Designing a minibinder against an Ilumatobacter ABM domain protein

The target is an ABM domain-containing protein from Ilumatobacter, and the sequence shown may be just one domain of it.

Target sequence: MTLMLAHEDYVQRGRRNYGQIMLIVAGSIITESGGREPFFNAVQPMVSATREEPGCHEYAFTPDPTDDNRVLLYELWEDQAALDRHFSSAHMADWQEKRKCLAIARASIKKYTISSVADLG

The starting design, an 88-residue minibinder: MSRAEELREALRRLQREAREEAEDPEQAERVVRRAEEFIRALDAGELEGVDLDEAIEKALEYGPGEALFKIFMIVLEGRYRLRKARER

The predicted pose of the binder on its target:
């Protein structure tokens, strides 16, 4: 589908930034016992820098209140280009080096392409 | 072609794509440098425990920055599992 043929996009009428597809990146990270606090301490500079990136709408690591070894991750990105810039950023490179030393057992993180959004609140 | 050779070629392709696609040379060079680290580790036999099939799959499916991040995660997981097996 091309942007030159706007009439072919009638089904997409009403979407913000016509042709733009926002992305959610979400999941969880499991640390070894006692590893969650060092994880949060190490990740803060990357979080702070990421939140300043153009096209980053949400970027959060939060503790799971029912599992002391689990971190929840939620990110909202304007488009794939914004996410690509993030993966190649200096603060992500710095984070990846720090991450090598953290007691992380596994991560389960997915990217979701948003097809529609409805306000529930 | 061996799985190691396939991954090396895929990492070299990601390096070329990063240089062609980057908005800024520093971003391209970060991607190139990370890929080179993986190639050197692969050639030195230092990726024991790493799922090479999965790494190749990510290299083929995603753009350079995202692919290398996913491969980085696969490498860390493999090294973690190998370390835990050796601690038993």
């Amino acid at each position: 589908m091309t942007l030159m043929l706007a009439h072919e996009d009638y089904v997409q009428r009403g979407r913000r930034n016509y042709g733009q597809i926002m992305l959610i990146v979400a999941g969880s990270i499991i640390t070894e016992s006692g590893g969650r606090e060092p994880f949060f301490n190490a990740v803060q500079p990357m979080v702070s820098a990421t939140r300043e990136e153009p096209g980053c709408h949400e970027y959060a690591f939060t503790p799971d209140p029912t599992d002391d070894n689990r971190v929840l991750l939620y990110e909202l990105w304007e488009d794939q280009a914004a996410l690509d810039r993030h993966f190649s950023s200096a603060h992500m490179a710095d984070w990846q080096e720090k991450r090598k030393c953290l007691a992380i057992a596994r991560a389960s993180i997915k990217k979701y392409t948003i097809s529609s959004v409805a306000d529930l609140g | 072609m061996s799985r190691a050779e396939e991954l090396r070629e895929a990492l070299r392709r990601l390096q070329r794509e990063a240089r062609e696609e980057a908005e800024d040379p520093e971003q391209a060079e970060r991607v190139v440098r990370r890929a080179e680290e993986f190639i050197r580790a692969l050639d030195a036999g230092e990726l024991e425990g790493v799922d090479l099939d999965e790494a190749i799959e990510k290299a083929l499916e995603y753009g350079p920055g995202e692919a290398l991040f996913k491969i980085f995660m696969i490498v860390l997981e493999g090294r973690y599992r190998l370390r835990k097996a050796r601690e038993r």

The site centers on a largely helical stretch of the target from Gln80 to Lys100, bordered by strand residues such as Ala105 and Lys111 and by Glu32 in a loop. The binder meets it mainly with its second and fourth helices. All structures and changes in binding described here are computed, and none has been checked by experiment. Each step makes replacements in the best design so far, called the reference.

1. Problem: Leu76, in the binder's fourth helix, rests against the target's Arg99 and Lys100. Is the Leu76→Glu variant predicted to bind more strongly? Solution: Yes, much more strongly, and it becomes the reference. Glu76 keeps the contact with Lys100 but leaves Arg99. No salt bridge appears, though an acid probably suits this positive patch better than a hydrocarbon does.

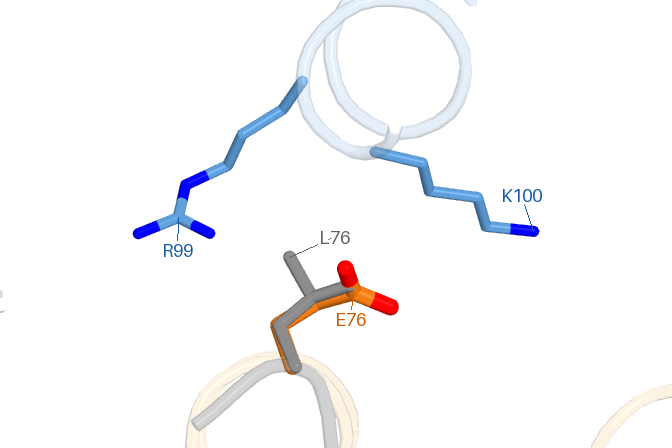
Leu76→Glu beside the target's Arg99 and Lys100, with the old side chain gray, the new one orange and target residues blue. Only one of the repeated predictions is pictured each time, with dashes for its possible hydrogen bonds; the discussion ignores those that don't recur across predictions.

2. Problem: Arg34, in the binder's second helix, hydrogen-bonds to the target's Gln96 and pairs with Glu97. Binder Glu66, in the fourth, hydrogen-bonds to the target's Gln80, lies against Phe87 and forms a salt bridge with Lys111. Does combining Arg34→Thr and Glu66→Gln give the target a stronger partner? Solution: No, a far weaker one by prediction, so the reference stays. The model finds no reliable docking. Removing the charge behind both salt bridges may be the cause, but the shares cannot be separated here.

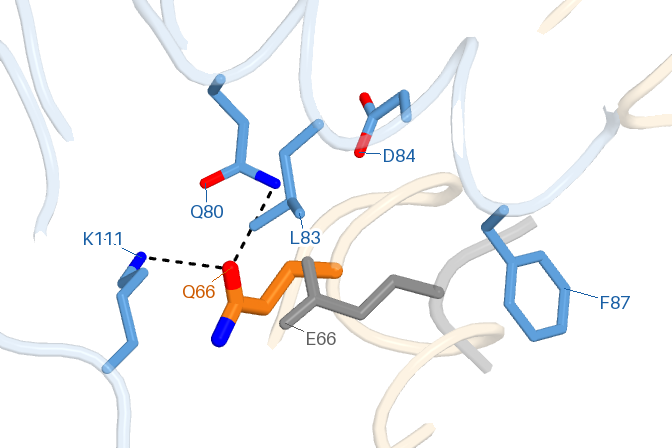
Glu66→Gln with the target's Gln80, Leu83, Asp84, Phe87 and Lys111.

3. Problem: Gly65, in the binder's fourth helix, only grazes the target's Phe87 and Ser88. Is Gly65→Ala predicted to be better, worse or a tie? Solution: Better, and it joins the reference. Ala65 settles against the target's Asp84. Its methyl group probably fills a small gap, and alanine also favors a helix more than glycine does.

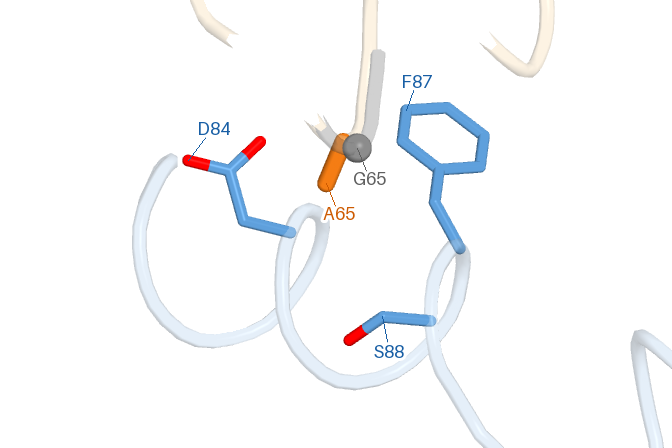
Gly65→Ala with the target's Asp84, Phe87 and Ser88.

4. Problem: Binder Glu66 engages the target's Gln80, Phe87 and Lys111, but also lies near the like-charged Asp84. Is Glu66→Gln alone predicted to strengthen binding? Solution: No, binding appears weaker, and the reference stands. Gln66 still contacts Phe87 and hydrogen-bonds to Gln80, but its link to Lys111 is now a neutral hydrogen bond. The salt bridge seems to be worth more than relief from Asp84.

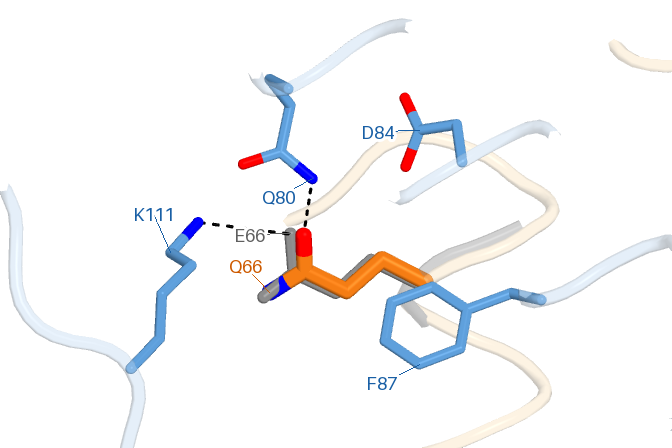
Glu66→Gln with the target's Gln80, Asp84, Phe87 and Lys111.

5. Problem: Neither Phe38, in the binder's second helix, nor Lys70, in its fourth, touches the target consistently. Do Phe38→Tyr and Lys70→Gln together make a stronger partner? Solution: Yes, a stronger one in the model, and both are carried forward. The new residues make no lasting target contact either, so direct contacts do not explain the gain. Binder Arg79 is no longer close to the target's Lys100, which may ease repulsion, but neither replacement can be credited alone.

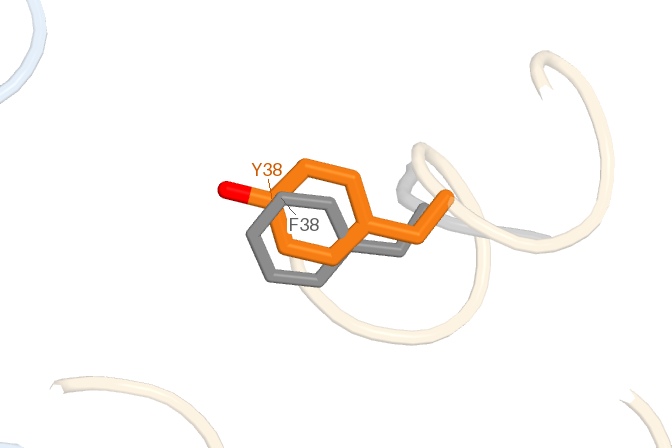
Phe38→Tyr, with no target residue near enough to be drawn.

6. Problem: Phe72, in the binder's fourth helix, lies against the target's Gln96, Arg99 and Lys100. How does the prediction rate Phe72→Ala: better, worse or tied? Solution: Worse, so Phe72 stays. Ala72 merely brushes Gln96. Binder Glu76 gains a salt bridge with the target's Arg99, but this apparently cannot make up for a broad ring covering the long stems of those polar side chains.

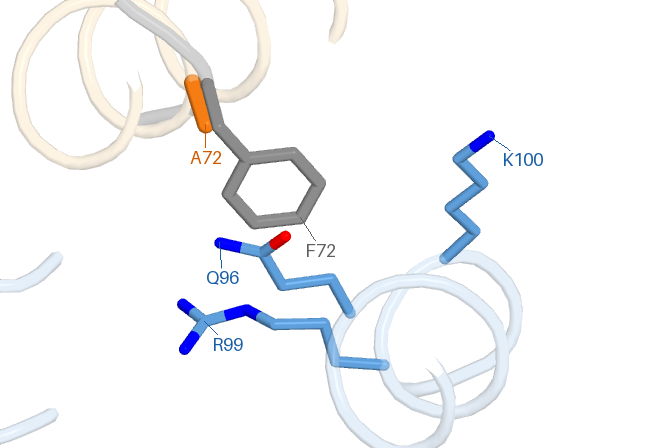
Phe72→Ala with the target's Gln96, Arg99 and Lys100.

7. Problem: Val31, in the binder's second helix, hardly reaches the target's Ser88. Binder Tyr80, in the fourth, hydrogen-bonds to the target's Glu32 and rests on it, Ile104 and Ala105. Is the variant with Val31→Tyr and Tyr80→Asn expected to bind more strongly? Solution: No, it appears to bind far more weakly and is set aside. Tyr31 contacts the target's Ser88 and hydrogen-bonds to the backbone of Asp84, while Asn80 makes only a hydrogen bond to the backbone of Ile104. Losing the ring at binder position 80 is a plausible cause, though Tyr31 may contribute.

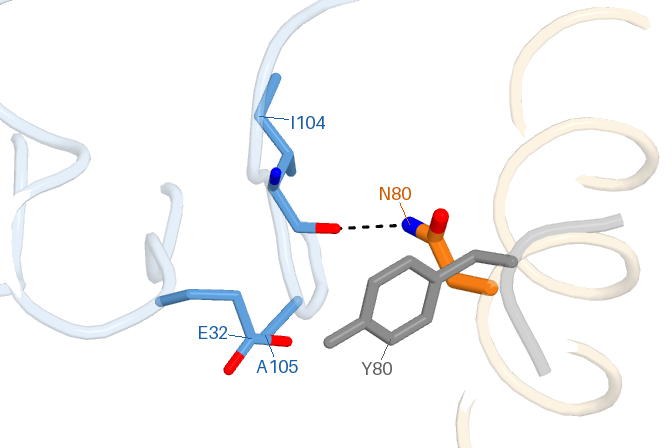
Tyr80→Asn with the target's Glu32, Ile104 and Ala105.

8. Problem: Arg30, in the binder's second helix, hydrogen-bonds to the backbone of the target's Ser88 and lies along Ser89 and Ala90. Would Arg30→Lys give the target a stronger partner? Solution: No, the computed result is a weaker one, and Arg30 is kept. Lys30 just leans on Ser88, and binder Arg34 loses its salt bridge with the target's Glu97. Since the charge is unchanged, arginine's reach and flat hydrogen-bonding tip are probably what matter.

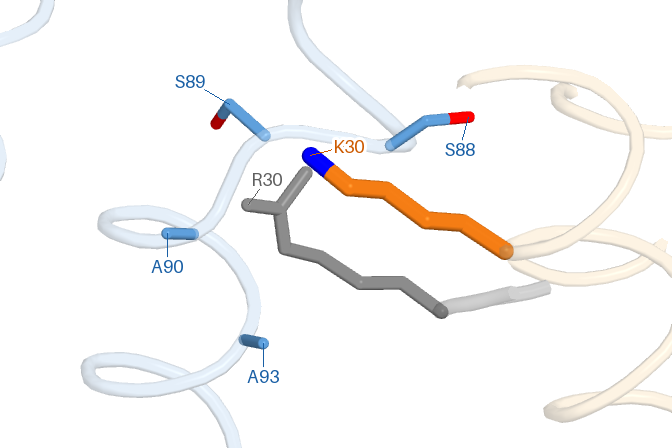
Arg30→Lys with the target's Ser88, Ser89, Ala90 and Ala93.

9. Problem: Binder Phe72 spans the target's Gln96, Arg99 and Lys100. Does Phe72→Leu come out better, worse or level? Solution: Worse in the prediction, leaving the reference unchanged. Leu72 reaches Gln96 and Arg99 but not Lys100, and binder Tyr80 loses its hydrogen bond to the target's Glu32. Together with the alanine result, this suggests that the position needs a large surface as well as a hydrophobic one.

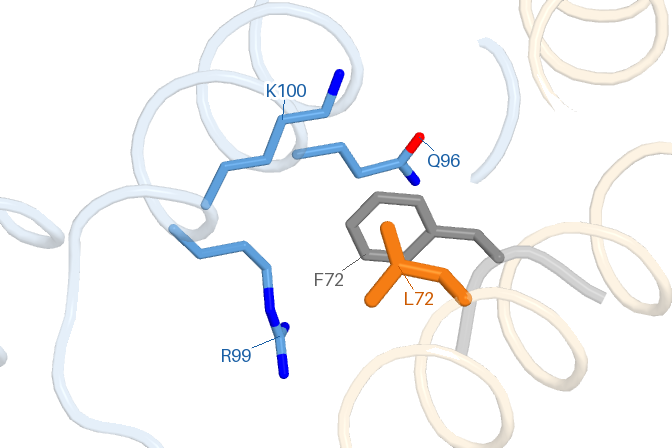
Phe72→Leu with the target's Gln96, Arg99 and Lys100.

10. Problem: Lys84, in the binder's fourth helix, forms a salt bridge with the target's Glu32. Is Lys84→Glu predicted to tighten binding? Solution: No, binding appears weaker, and the lysine remains. Glu84 has no stable contact with the target, and binder Tyr80 also lets go of Glu32. Swapping attraction for a like charge probably loosens this edge of the interface.

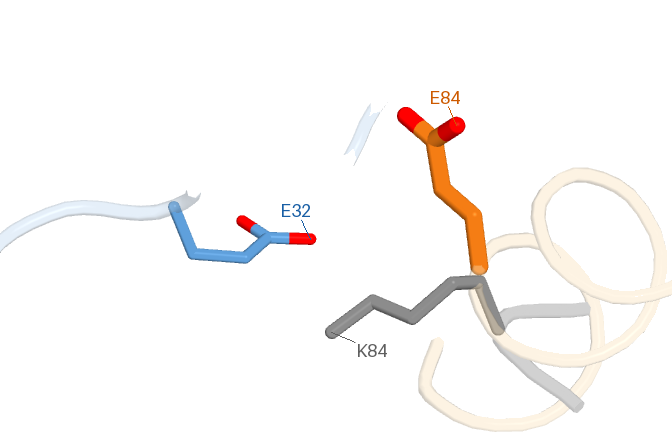
Lys84→Glu with the target's Glu32.

11. Problem: Binder Arg30 holds the backbone of the target's Ser88 and touches Ser89 and Ala90. Does the target gain a stronger partner from Arg30→Gln? Solution: No, a weaker one is predicted, so the reference holds. Like lysine, Gln30 rests on Ser88 without the backbone hydrogen bond or the contacts with Ser89 and Ala90. That shared loss points to arginine's particular geometry.

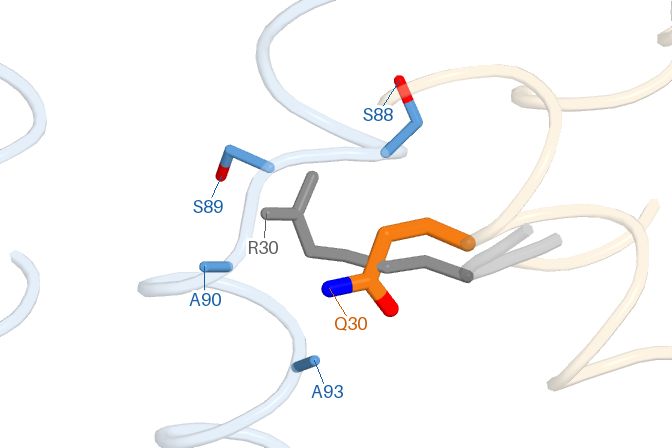
Arg30→Gln with the target's Ser88, Ser89, Ala90 and Ala93.

12. Problem: Binder Glu66 sits among the target's Gln80, Asp84 and Phe87 and pairs with Lys111. Which describes Glu66→Lys: better, worse or a tie? Solution: Far worse, as computed, and it is discarded. No dependable bound arrangement emerges. Lysine could in principle pair with the target's Asp84, but it would also face Lys111, and that repulsion probably dominates.

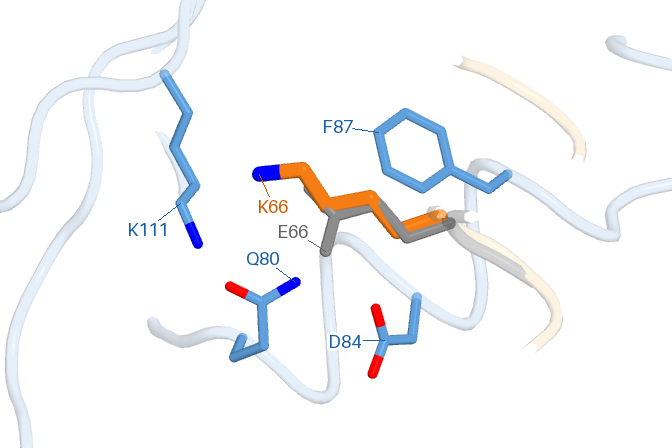
Glu66→Lys with the target's Gln80, Asp84, Phe87 and Lys111.

13. Problem: Binder Glu66 links the target's Gln80 and Lys111, while binder Glu76 lies against Lys100. Are Glu66→Asp and Glu76→Lys together predicted to bind more strongly? Solution: No, the variant appears far weaker, and both glutamates stay. Its position on the target is uncertain. Aspartate may be too short to make the same links, and Lys76 would bring positive charge to a positive patch. Either or both could be responsible.

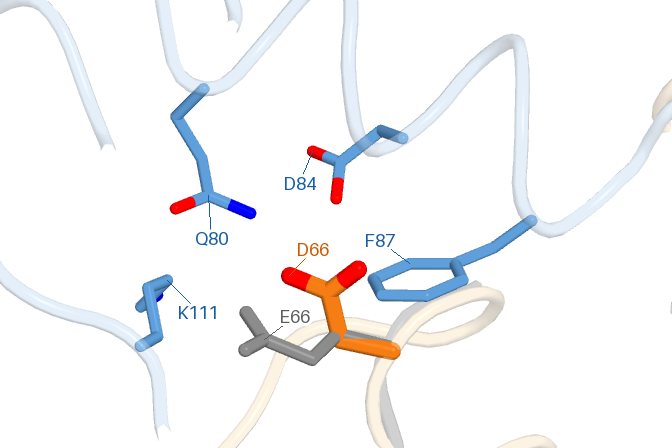
Glu66→Asp, with the variant laid onto the earlier design's pose, beside the target's Gln80, Asp84, Phe87 and Lys111.

14. Problem: Binder Tyr80 covers the target's Glu32, Ile104 and Ala105 and hydrogen-bonds to Glu32. Does Tyr80→Lys offer a stronger partner? Solution: No, a much weaker one in the model, so the tyrosine is retained. Lys80 hydrogen-bonds to the backbone of Ile104 and Ala105 and does not pair with Glu32. As with asparagine, backbone bonds seem a poor substitute for the ring's packing and its hydroxyl's bond.

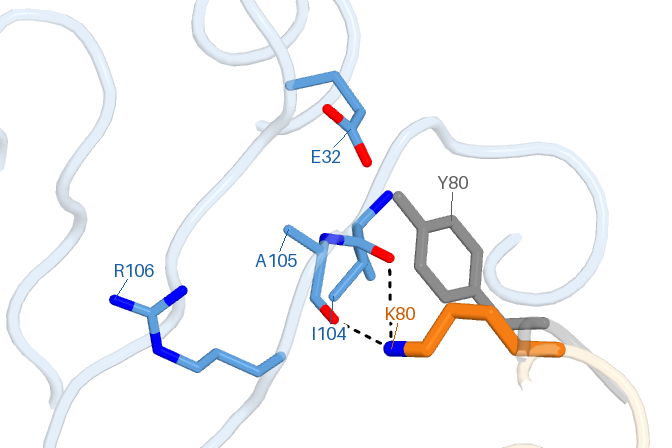
Tyr80→Lys with the target's Glu32, Ile104, Ala105 and Arg106.

15. Problem: Binder Arg34 hydrogen-bonds to the target's Gln96 and forms a salt bridge with Glu97, close to the like-charged Lys100. Is Arg34→Asp predicted to be better, worse or even? Solution: Far worse, and the reference is unchanged. Asp34 keeps no regular contact with the target. It is probably too short to reach Gln96 and would repel Glu97. This also fits a role for Arg34→Thr in the outcome of step 2.

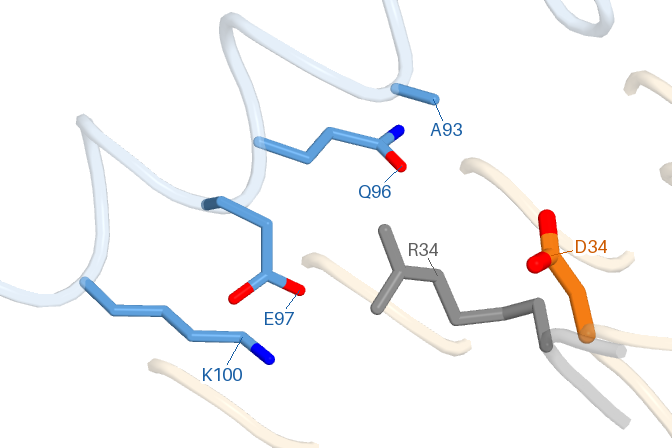
Arg34→Asp with the target's Ala93, Gln96, Glu97 and Lys100.

16. Problem: Binder Ala65 touches the target's Asp84, and its neighbor Glu66 engages the target's Gln80, Phe87 and Lys111. Is the variant with Ala65→Asn and Glu66→Lys expected to bind more strongly? Solution: No, it appears to bind much more weakly and is dropped. The model cannot place it with confidence. Glu66→Lys had that effect alone, so little can be said about Asn65 except that it brings no rescue.

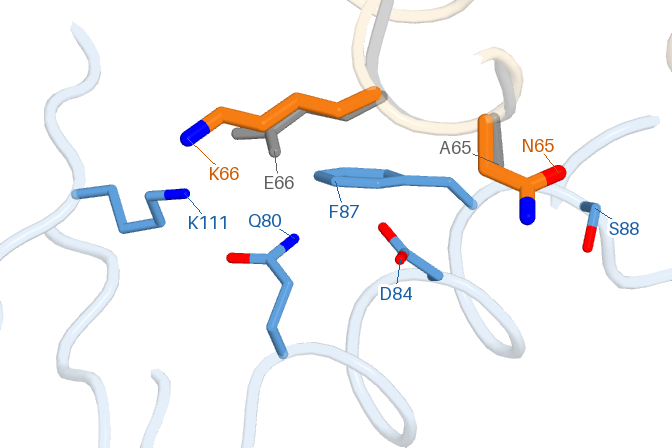
Glu66→Lys and Ala65→Asn, with the variant laid onto the earlier design's pose, beside the target's Gln80, Asp84, Phe87, Ser88 and Lys111.

17. Problem: Binder Glu66 bonds to the target's Gln80 and Lys111 next to Phe87, and binder Glu76 contacts Lys100. Do Glu66→Phe and Glu76→His yield a stronger partner? Solution: No, a far weaker one is predicted, and neither is kept. No convincing complex forms in the model. Phenylalanine cannot supply the hydrogen bond or salt bridge, and histidine removes the acid near Lys100. Both are plausible costs, but their effects are not separated.

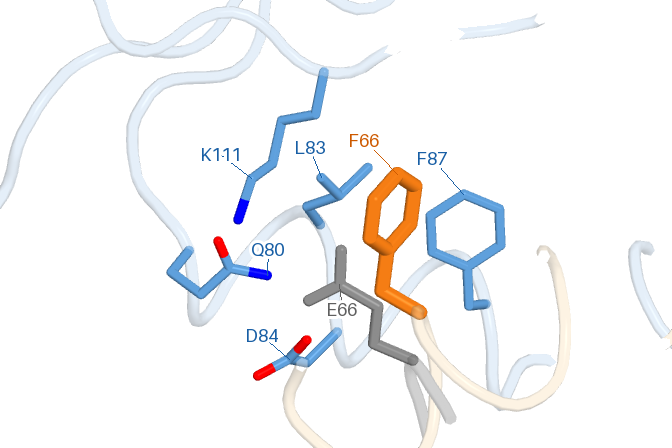
Glu66→Phe with the target's Gln80, Leu83, Asp84, Phe87 and Lys111.

The best design overall is the reference from step 5, carrying Phe38→Tyr, Gly65→Ala, Lys70→Gln and Leu76→Glu. It is predicted to bind far better than the starting design, and its interface is modelled with confidence.

Final sequence: MSRAEELREALRRLQREAREEAEDPEQAERVVRRAEEYIRALDAGELEGVDLDEAIEKALEYGPAEALFQIFMIVEEGRYRLRKARER

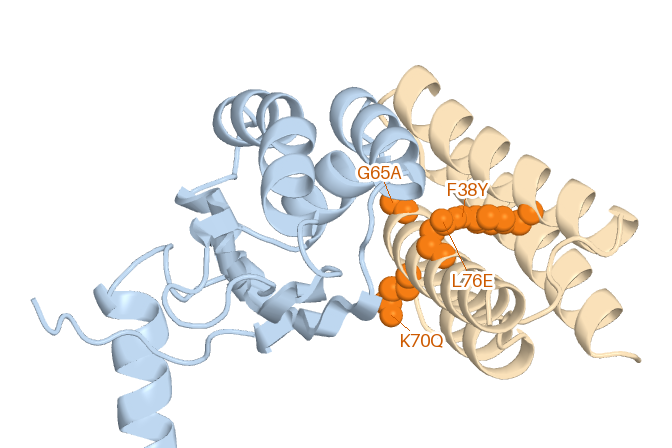
The whole final complex, with the target pale blue, the binder pale orange and the side chains that differ from the start as orange spheres.

What does this target want from a binder? The predictions favor matched charges around a band of aromatic packing. On the binder's fourth helix, they favor glutamate at 66 for the target's Gln80 and Lys111, glutamate at 76 beside Lys100, and lysine at 84 for Glu32. Large rings are preferred at binder position 72, where phenylalanine covers the target's Gln96, Arg99 and Lys100, and at 80, where tyrosine meets Glu32, Ile104 and Ala105. Alanine does better than glycine at binder position 65. Binder Phe69 and Met73 also pack against the target but were not varied.

On the binder's second helix, the predictions favor arginine at 30 for the backbone of the target's Ser88 and at 34 for Gln96 and Glu97. Binder Tyr38 and Gln70 are supported only as a pair. The changes to avoid, by these predictions, are neutralizing or reversing the charge of binder Glu66, putting acids at 34 or 84, giving up the rings at 72 or 80, and exchanging Arg30 for lysine or glutamine.